Student: The target is a DUF2285 domain-containing protein from Alphaproteobacteria. Its site is mostly helical, with tryptophans and aliphatic side chains among charged residues, many of them arginines.

The target sequence: MPRDGELPTTASPTDERIEGQPFATAEEAWFWLMRWRRAWLDGARFRAGRSDRPRPCEPVDILRVVDRLYRARRLDREHLAVLGHYGRRDMPPSPRRPAEYRASRLWAEAMERLDGALRLKGLVA

The starting nanobody: QLQLVESGGGLVQAGGSMRLSCAASRNTRDDNVGWHRQAPGKQRELVAKIVYFLIYQADSVKGRFTISRDNTKNTVYLQMNSLKVEDTAVYYCAALNEKKNVWYWGQGTQVTVSS

Computed backbone of the complex, before any changes:
């Protein structure tokens, strides 16, 4: 603990603080964005992240990545529909349920593409 | 610095349609852009807003009003269908840059719906 008039160890390029913890997966990032979306639709300022660890971005940064993937045709309308539907349910589609199998394939594709894009930005570890 | 100029308002009969435009002095893709309205004697209320692919519409206008964006023209539209006398108000375009937490407002355009 910093008592601190003093900082304990030396060397680091010093007063650098932790800039927030990257998401472990694109799926974690997506559900985090969905919590923001709920607040945004209710007109509230997003504060749900106070119970979450600090992140290295704002929710709109994830939204921007998804938008760019869509405009680049790396995601299509079906991907966005599946992301939205299951994002609102706070649960991914199950490949074990025949009625959800196509959705689970689209979800996996979307997550793979989102993961790649987020890793390039340092947002997923 | 962002300037917003609304246009397209005027007089329309109930049941009619009208499209409002909000021309911006720069690209607003990264901004939360919305339409607000204020009727005489009432508080200003949010009607619709858009950020990237997310759209919000107030319950009072759901199914009748559609917000859209044309980034090639730096313009956000409000298509208003099935207009009611209760929709009479001054309509304002507003933009919020979420990262900077700065609001920009237009001057407003009058919409009058006659029975």
């Amino acid at each position: 603990m910093p008592r601190d008039g003093e900082l304990p160890t030396t060397a680091s390029p010093t007063d650098e603080r932790i800039e927030g913890q990257p998401f472990a997966t694109a799926e974690e990032a997506w559900f985090w964005l969905m919590r923001w979306r709920r607040a945004w639709l209710d007109g509230a300022r997003f504060r749900a992240g106070r119970s979450d660890r600090p992140r290295p971005c704002e929710p709109v940064d994830i939204l921007r990545v998804v938008d760019r993937l869509y405009r680049a045709r790396r995601l299509d309308r079906e991907h966005l529909a599946v992301l939205g539907h299951y994002g609102r349910r706070d649960m991914p589609p199950s490949p074990r349920r025949p009625a959800e199998y196509r959705a689970s394939r689209l979800w996996a594709e979307a997550m793979e593409r989102l993961d790649g894009a987020l890793r390039l930005k340092g947002l997923v570890a | 610095q962002l300037q917003l100029v609304e246009s397209g308002g005027g007089l329309v009969q109930a049941g009619g349609s009208m499209r409002l435009s909000c021309a911006a002095s720069r690209n607003t893709r990264d901004d939360n852009v919305g339409w607000h309205r204020q009727a005489p004697g009432k508080q200003r209320e949010l009607v619709a807003k858009i950020v990237y692919f997310l759209i919000y519409q107030a319950d009072s206008v759901k199914g009748r009003f559609t917000i859209s964006r044309d980034n090639t023209k730096n313009t956000v539209y409000l298509q208003m269908n099935s207009l009611k006398v209760e929709d009479t108000a001054v309509y304002y375009c507003a933009a919020l840059n979420e990262k900077k937490n700065v609001w920009y407002w237009g001057q407003g355009t009058q919409v009058t719906v006659s029975s």

Numbering runs sequentially along each chain. How should I read the outcomes?

Tutor: Structures and outcomes alike are computed, not measured. Each round is compared with the current lead, initially the starting nanobody.

Student: The binder's Tyr52, in CDR2, lies against the target's Leu63, Arg64 and Asp67 and hydrogen-bonds to Arg64. Does tyrosine 52 to tryptophan improve binding?

Tutor: No, predicted binding is far worse. The variant has no reliable placement, so it is only an inference that the larger ring fits poorly.

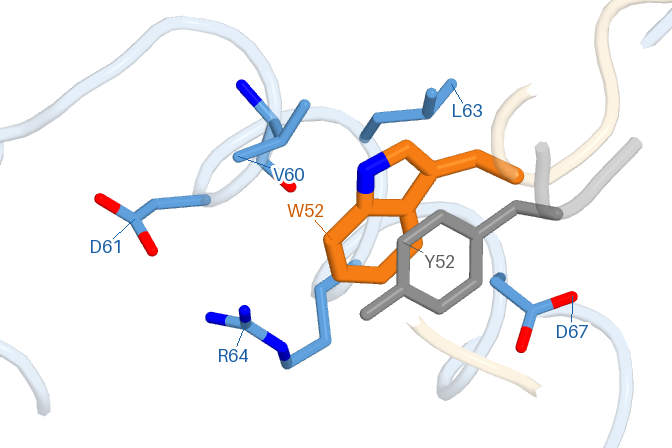
Tyrosine 52 to tryptophan is overlaid on the earlier pose, with the old side chain gray, the new one orange and target residues, including Leu63, Arg64 and Asp67, blue. Throughout, dashed lines are the polar contacts of just the one model drawn; the text goes by what most predictions agree on, which may be fewer bonds.

Student: With those same contacts at stake, is tyrosine 52 to isoleucine likely to strengthen binding?

Tutor: No, it is predicted to be about neutral, so tyrosine stays. Isoleucine touches the same residues without the hydrogen bond, suggesting that bond adds little.

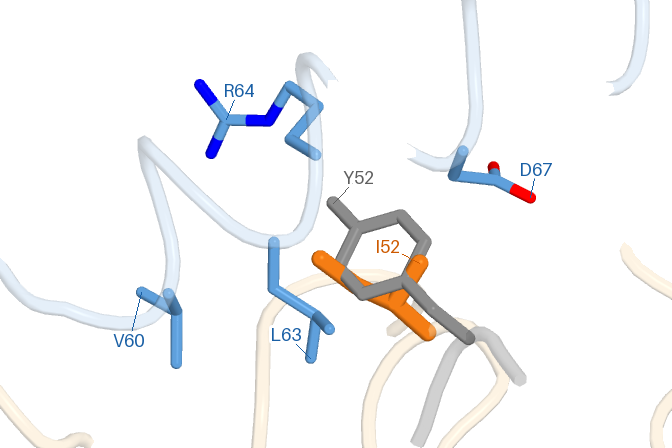
Tyrosine 52 to isoleucine appears beside the target's Val60, Leu63, Arg64 and Asp67.

Student: In CDR2, Lys49 touches the target's Trp40 and hydrogen-bonds to its backbone, while Tyr56 meets Trp40 and Leu41. In CDR3, Glu98 touches the target's Val60 and forms a salt bridge with Arg45. Is combining lysine 49 to valine, tyrosine 56 to isoleucine and glutamate 98 to tyrosine worth pursuing?

Tutor: No, it is expected to bind far worse, and its pose is uncertain. Losing polar contacts and coverage of Trp40 may hurt, but no single mutation can be blamed.

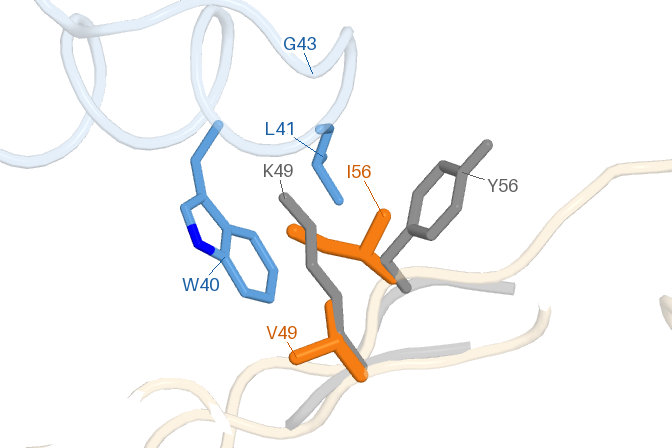
Tyrosine 56 to isoleucine and lysine 49 to valine are overlaid on the earlier pose near the target's Trp40 and Leu41.

Student: The binder's Leu54, in CDR2, sits among the target's Trp36, Arg37, Trp40 and Leu63. How does leucine 54 to isoleucine rank when joined by lysine 49 to leucine and tyrosine 56 to leucine, both beside Trp40?

Tutor: Far below the current lead in predicted binding, with no dependable pose. Hydrophobicity alone seems insufficient here, though the mutations cannot be separated.

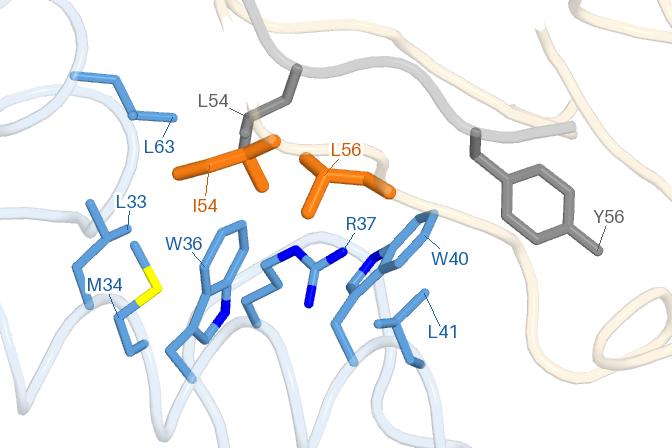
Leucine 54 to isoleucine and tyrosine 56 to leucine appear near the target's Trp36, Arg37, Trp40 and Leu41.

Student: In that same pocket, what does leucine 54 to methionine do to the interaction?

Tutor: Nothing notable; the modelled interaction holds, and leucine stays. Methionine keeps the same neighbours, probably because it is flexible and similarly nonpolar. The binder's Asn32 gains a hydrogen bond to the target's Trp40, without evident benefit.

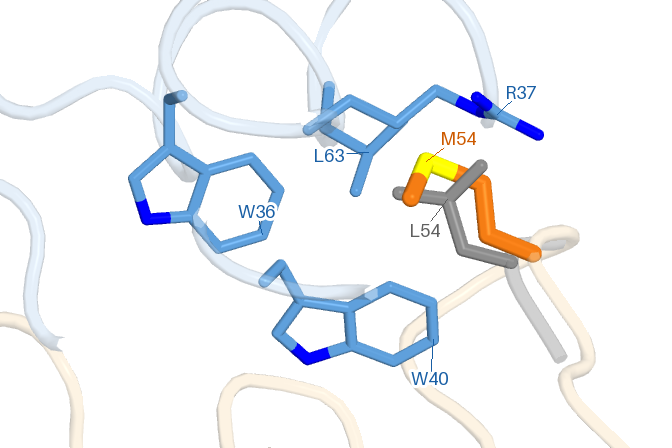
Leucine 54 to methionine appears among the target's Trp36, Arg37, Trp40 and Leu63.

Student: Asn32, in CDR1, rests against the target's Trp40. Should I prioritize asparagine 32 to isoleucine?

Tutor: No, predicted binding falls, and the variant cannot be placed confidently. A small polar side chain able to hydrogen-bond may suit this spot better than a branched hydrocarbon.

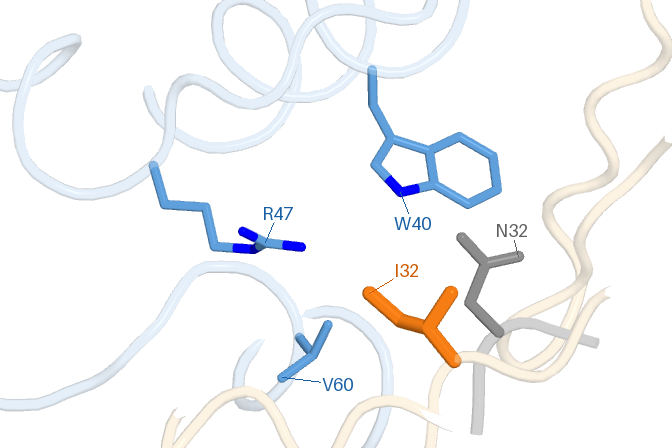
Asparagine 32 to isoleucine appears with the target's Trp40, Arg47 and Val60.

Student: Lys99, in CDR3, forms a salt bridge with the target's Asp61 but sits near its positive Arg64. Does lysine 99 to tyrosine improve binding?

Tutor: Yes, in the prediction, and this becomes the current lead. Tyr99 lies against the target's Glu58, Val60 and Asp61 and hydrogen-bonds to Asp61 and Arg64. Broader contact and less repulsion probably outweigh losing the salt bridge and the bond from the binder's Tyr52 to Arg64.

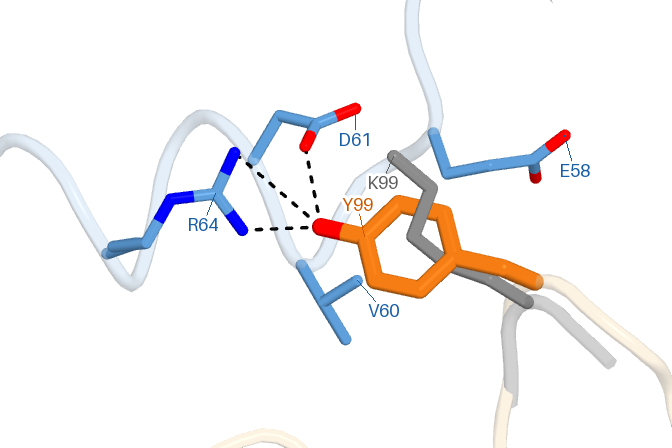
Lysine 99 to tyrosine appears with the target's Glu58, Val60, Asp61 and Arg64.

Student: Phe53, in CDR2, touches the target's Leu63 and Val66. Is phenylalanine 53 to leucine likely to strengthen binding?

Tutor: No, it is predicted to weaken it. Leucine keeps Val66 and reaches the target's Asp67, Tyr70 and Leu80, but leaves Leu63. The ring's fit against Leu63 may matter more than those new neighbours.

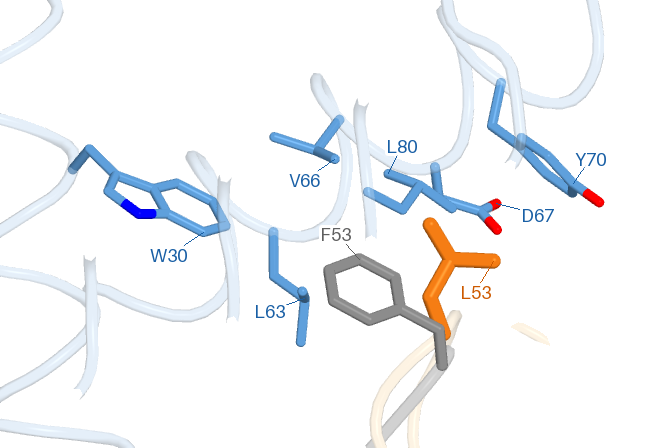
Phenylalanine 53 to leucine appears near the target's Leu63, Val66, Asp67, Tyr70 and Leu80.

Student: Arg29, in CDR1, sits close to the target's Arg71, a like charge. Is arginine 29 to glutamate worth pursuing?

Tutor: Yes, it is predicted to bind better, and it joins Tyr99 in the current lead. The pose shifts, leaving Glu29 near another like charge, the target's Asp67, so the contacts do not fully explain the gain. An acid may better suit this arginine-rich surface overall.

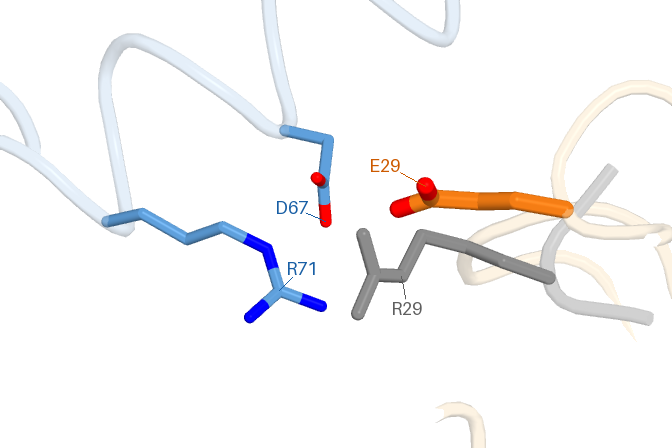
Arginine 29 to glutamate appears with the target's Asp67 and Arg71.

Student: The binder's Tyr52 still touches the target's Leu63, Arg64 and Asp67. How should tyrosine 52 to leucine rank against the current lead?

Tutor: Far below it in computed binding. The binder shifts, Leu52 gives up Asp67 to its neighbour Phe53, and the binder's Val51 leaves Leu63. Isoleucine keeps Asp67 and is tolerated in the starting design, so shape may matter more than aromaticity, though the backgrounds differ.

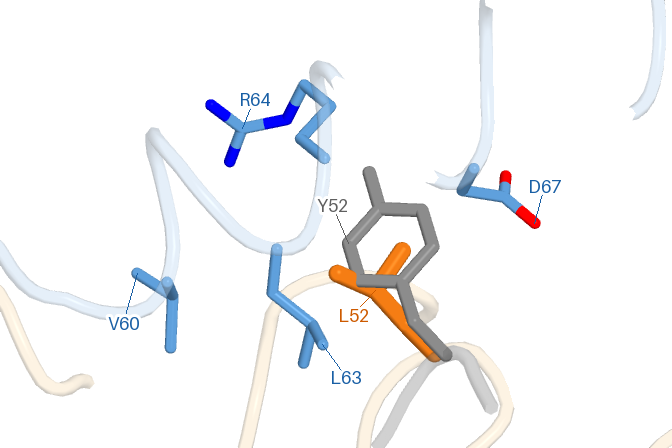
Tyrosine 52 to leucine appears beside the target's Val60, Leu63, Arg64 and Asp67.

Student: With Glu29 in place, the binder's Phe53 still meets the target's Leu63 and Val66. What does phenylalanine 53 to leucine do now?

Tutor: It greatly loosens the modelled interaction. Leucine touches the target's Val66, Asp67 and Leu80, again missing Leu63. As the pose moves, the binder's Val51 also loses Leu63, and Asn32 loses its hydrogen bond to the target's Trp40. A new bond from the binder's Asn101 to the target's Arg45 apparently cannot compensate.

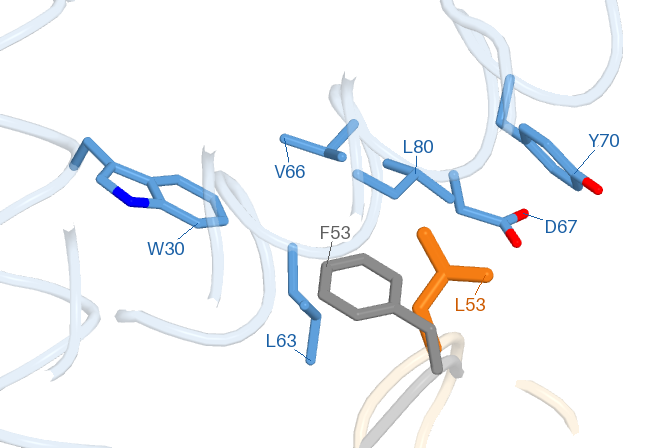
Phenylalanine 53 to leucine appears with the target's Leu63, Val66, Asp67 and Leu80.

Student: The binder's Leu54 remains among the target's Trp36, Arg37, Trp40 and Leu63. Should I prioritize leucine 54 to histidine?

Tutor: No, expected binding falls sharply, and no trustworthy pose emerges. A polar ring is probably costly to bury in this largely nonpolar pocket.

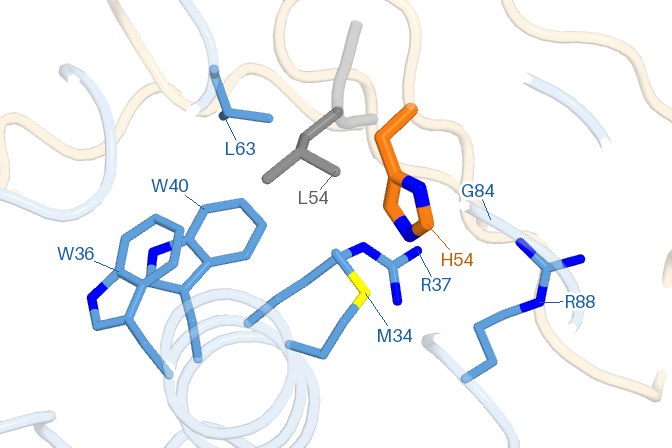
Leucine 54 to histidine appears near the target's Trp36, Arg37, Trp40 and Leu63.

Student: The binder's Tyr56 leans on the target's Trp40 and Leu41. Does tyrosine 56 to phenylalanine improve binding?

Tutor: No, predicted binding is much worse, and the placement is uncertain. That suggests the hydroxyl matters, but tyrosine's contacts do not explain why.

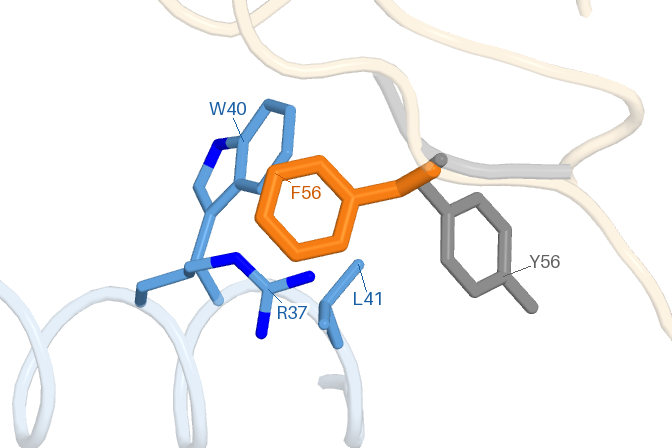
Tyrosine 56 to phenylalanine is overlaid on the earlier pose beside the target's Arg37, Trp40 and Leu41.

Student: Where the binder's Phe53 meets the target's Leu63 and Val66, is phenylalanine 53 to lysine likely to strengthen binding?

Tutor: No, it is expected to weaken it greatly, with no reliable pose. A charged side chain is presumably a poor partner for that hydrophobic patch.

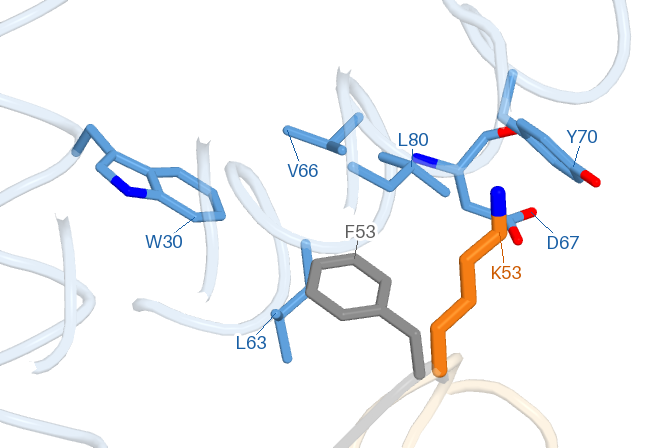
Phenylalanine 53 to lysine is overlaid on the earlier pose near the target's Trp30, Leu63, Val66 and Asp67.

Student: Trp103, in CDR3, makes no lasting contact with the target. Is tryptophan 103 to glutamate worth pursuing?

Tutor: No, it is predicted to bind far worse. Glutamate makes no lasting contact either, but the pose changes. The binder's Leu54 loses the target's Trp36, while the target's Trp40 loses its contact with Tyr56 and its hydrogen bond with Asn32. Trp103 may support the nanobody's own loops.

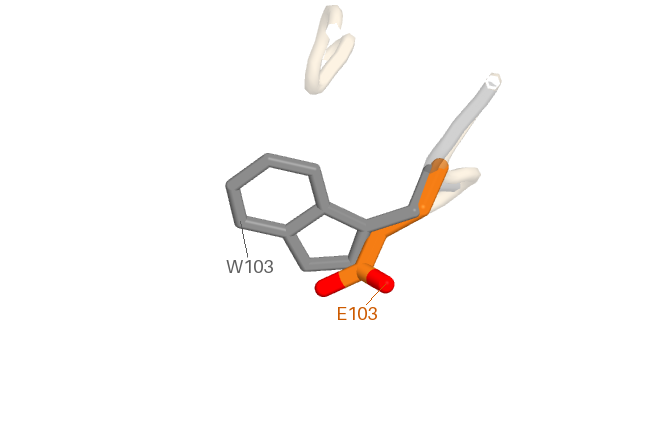
Tryptophan 103 to glutamate is shown with the old binder laid onto the new pose and no target residue close enough to draw.

Student: In CDR2, Val51 touches the target's Trp40 and Leu63, and Leu54 touches those plus Trp36 and Arg37. Asn97, in CDR3, has no consistent target contact. How does combining valine 51 to leucine, leucine 54 to phenylalanine and asparagine 97 to aspartate rank?

Tutor: Above the current lead in predicted binding, so all three are kept. Both CDR2 positions retain their neighbours, with Leu51 adding the target's Trp36 and Val60, and Phe54 adding Leu33. Asp97 still has no regular partner. In the shifted pose, the binder's Phe53 and Glu98 reach the target's Asp67 and Trp36, respectively. Fuller hydrophobic packing is a plausible cause, but no mutation earns individual credit.

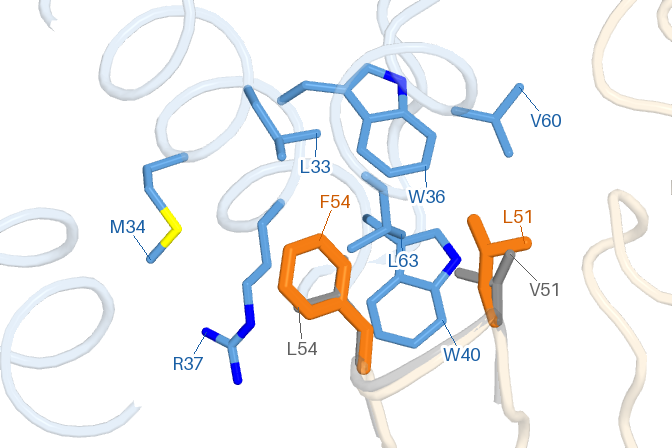
Leucine 54 to phenylalanine and valine 51 to leucine appear among the target's Leu33, Trp36, Trp40, Val60 and Leu63.

Student: Which design is best overall?

Tutor: That one, carrying Glu29, Leu51, Phe54, Asp97 and Tyr99. It is predicted to bind far better than the start, with a confidently modelled interface.

Its sequence: QLQLVESGGGLVQAGGSMRLSCAASRNTEDDNVGWHRQAPGKQRELVAKILYFFIYQADSVKGRFTISRDNTKNTVYLQMNSLKVEDTAVYYCAALDEYKNVWYWGQGTQVTVSS

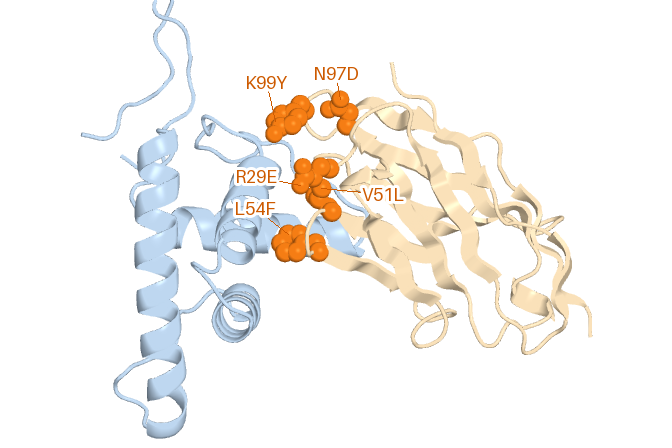
The whole final complex shows the target in pale blue, the binder in pale orange and the side chains that differ from the start as orange spheres.

Student: What does this target want from a binder?

Tutor: The predictions favor a hydrophobic CDR2 core against the target's Trp36, Trp40 and Leu63: Leu51 and Phe54 together, a ring at 53, and tyrosine at 52, where isoleucine is tolerated in the starting design. The binder's Asn32, Lys49 and Tyr56 surround Trp40, the first two with hydrogen bonds.

At the charged edge, they favor tyrosine at 99, hydrogen-bonding to the target's Asp61 and Arg64, and an acid at 29. In the final model, Glu29 forms salt bridges with the target's Arg68 and Arg71, and the binder's Asp30 forms one with Arg64.

They disfavor positive charges at binder positions 29 and 99, isoleucine at 32, tryptophan or leucine at 52, leucine or lysine at 53, and histidine at 54. They also favor keeping the binder's Tyr56 hydroxyl and Trp103, whose value is not evident from target contacts alone.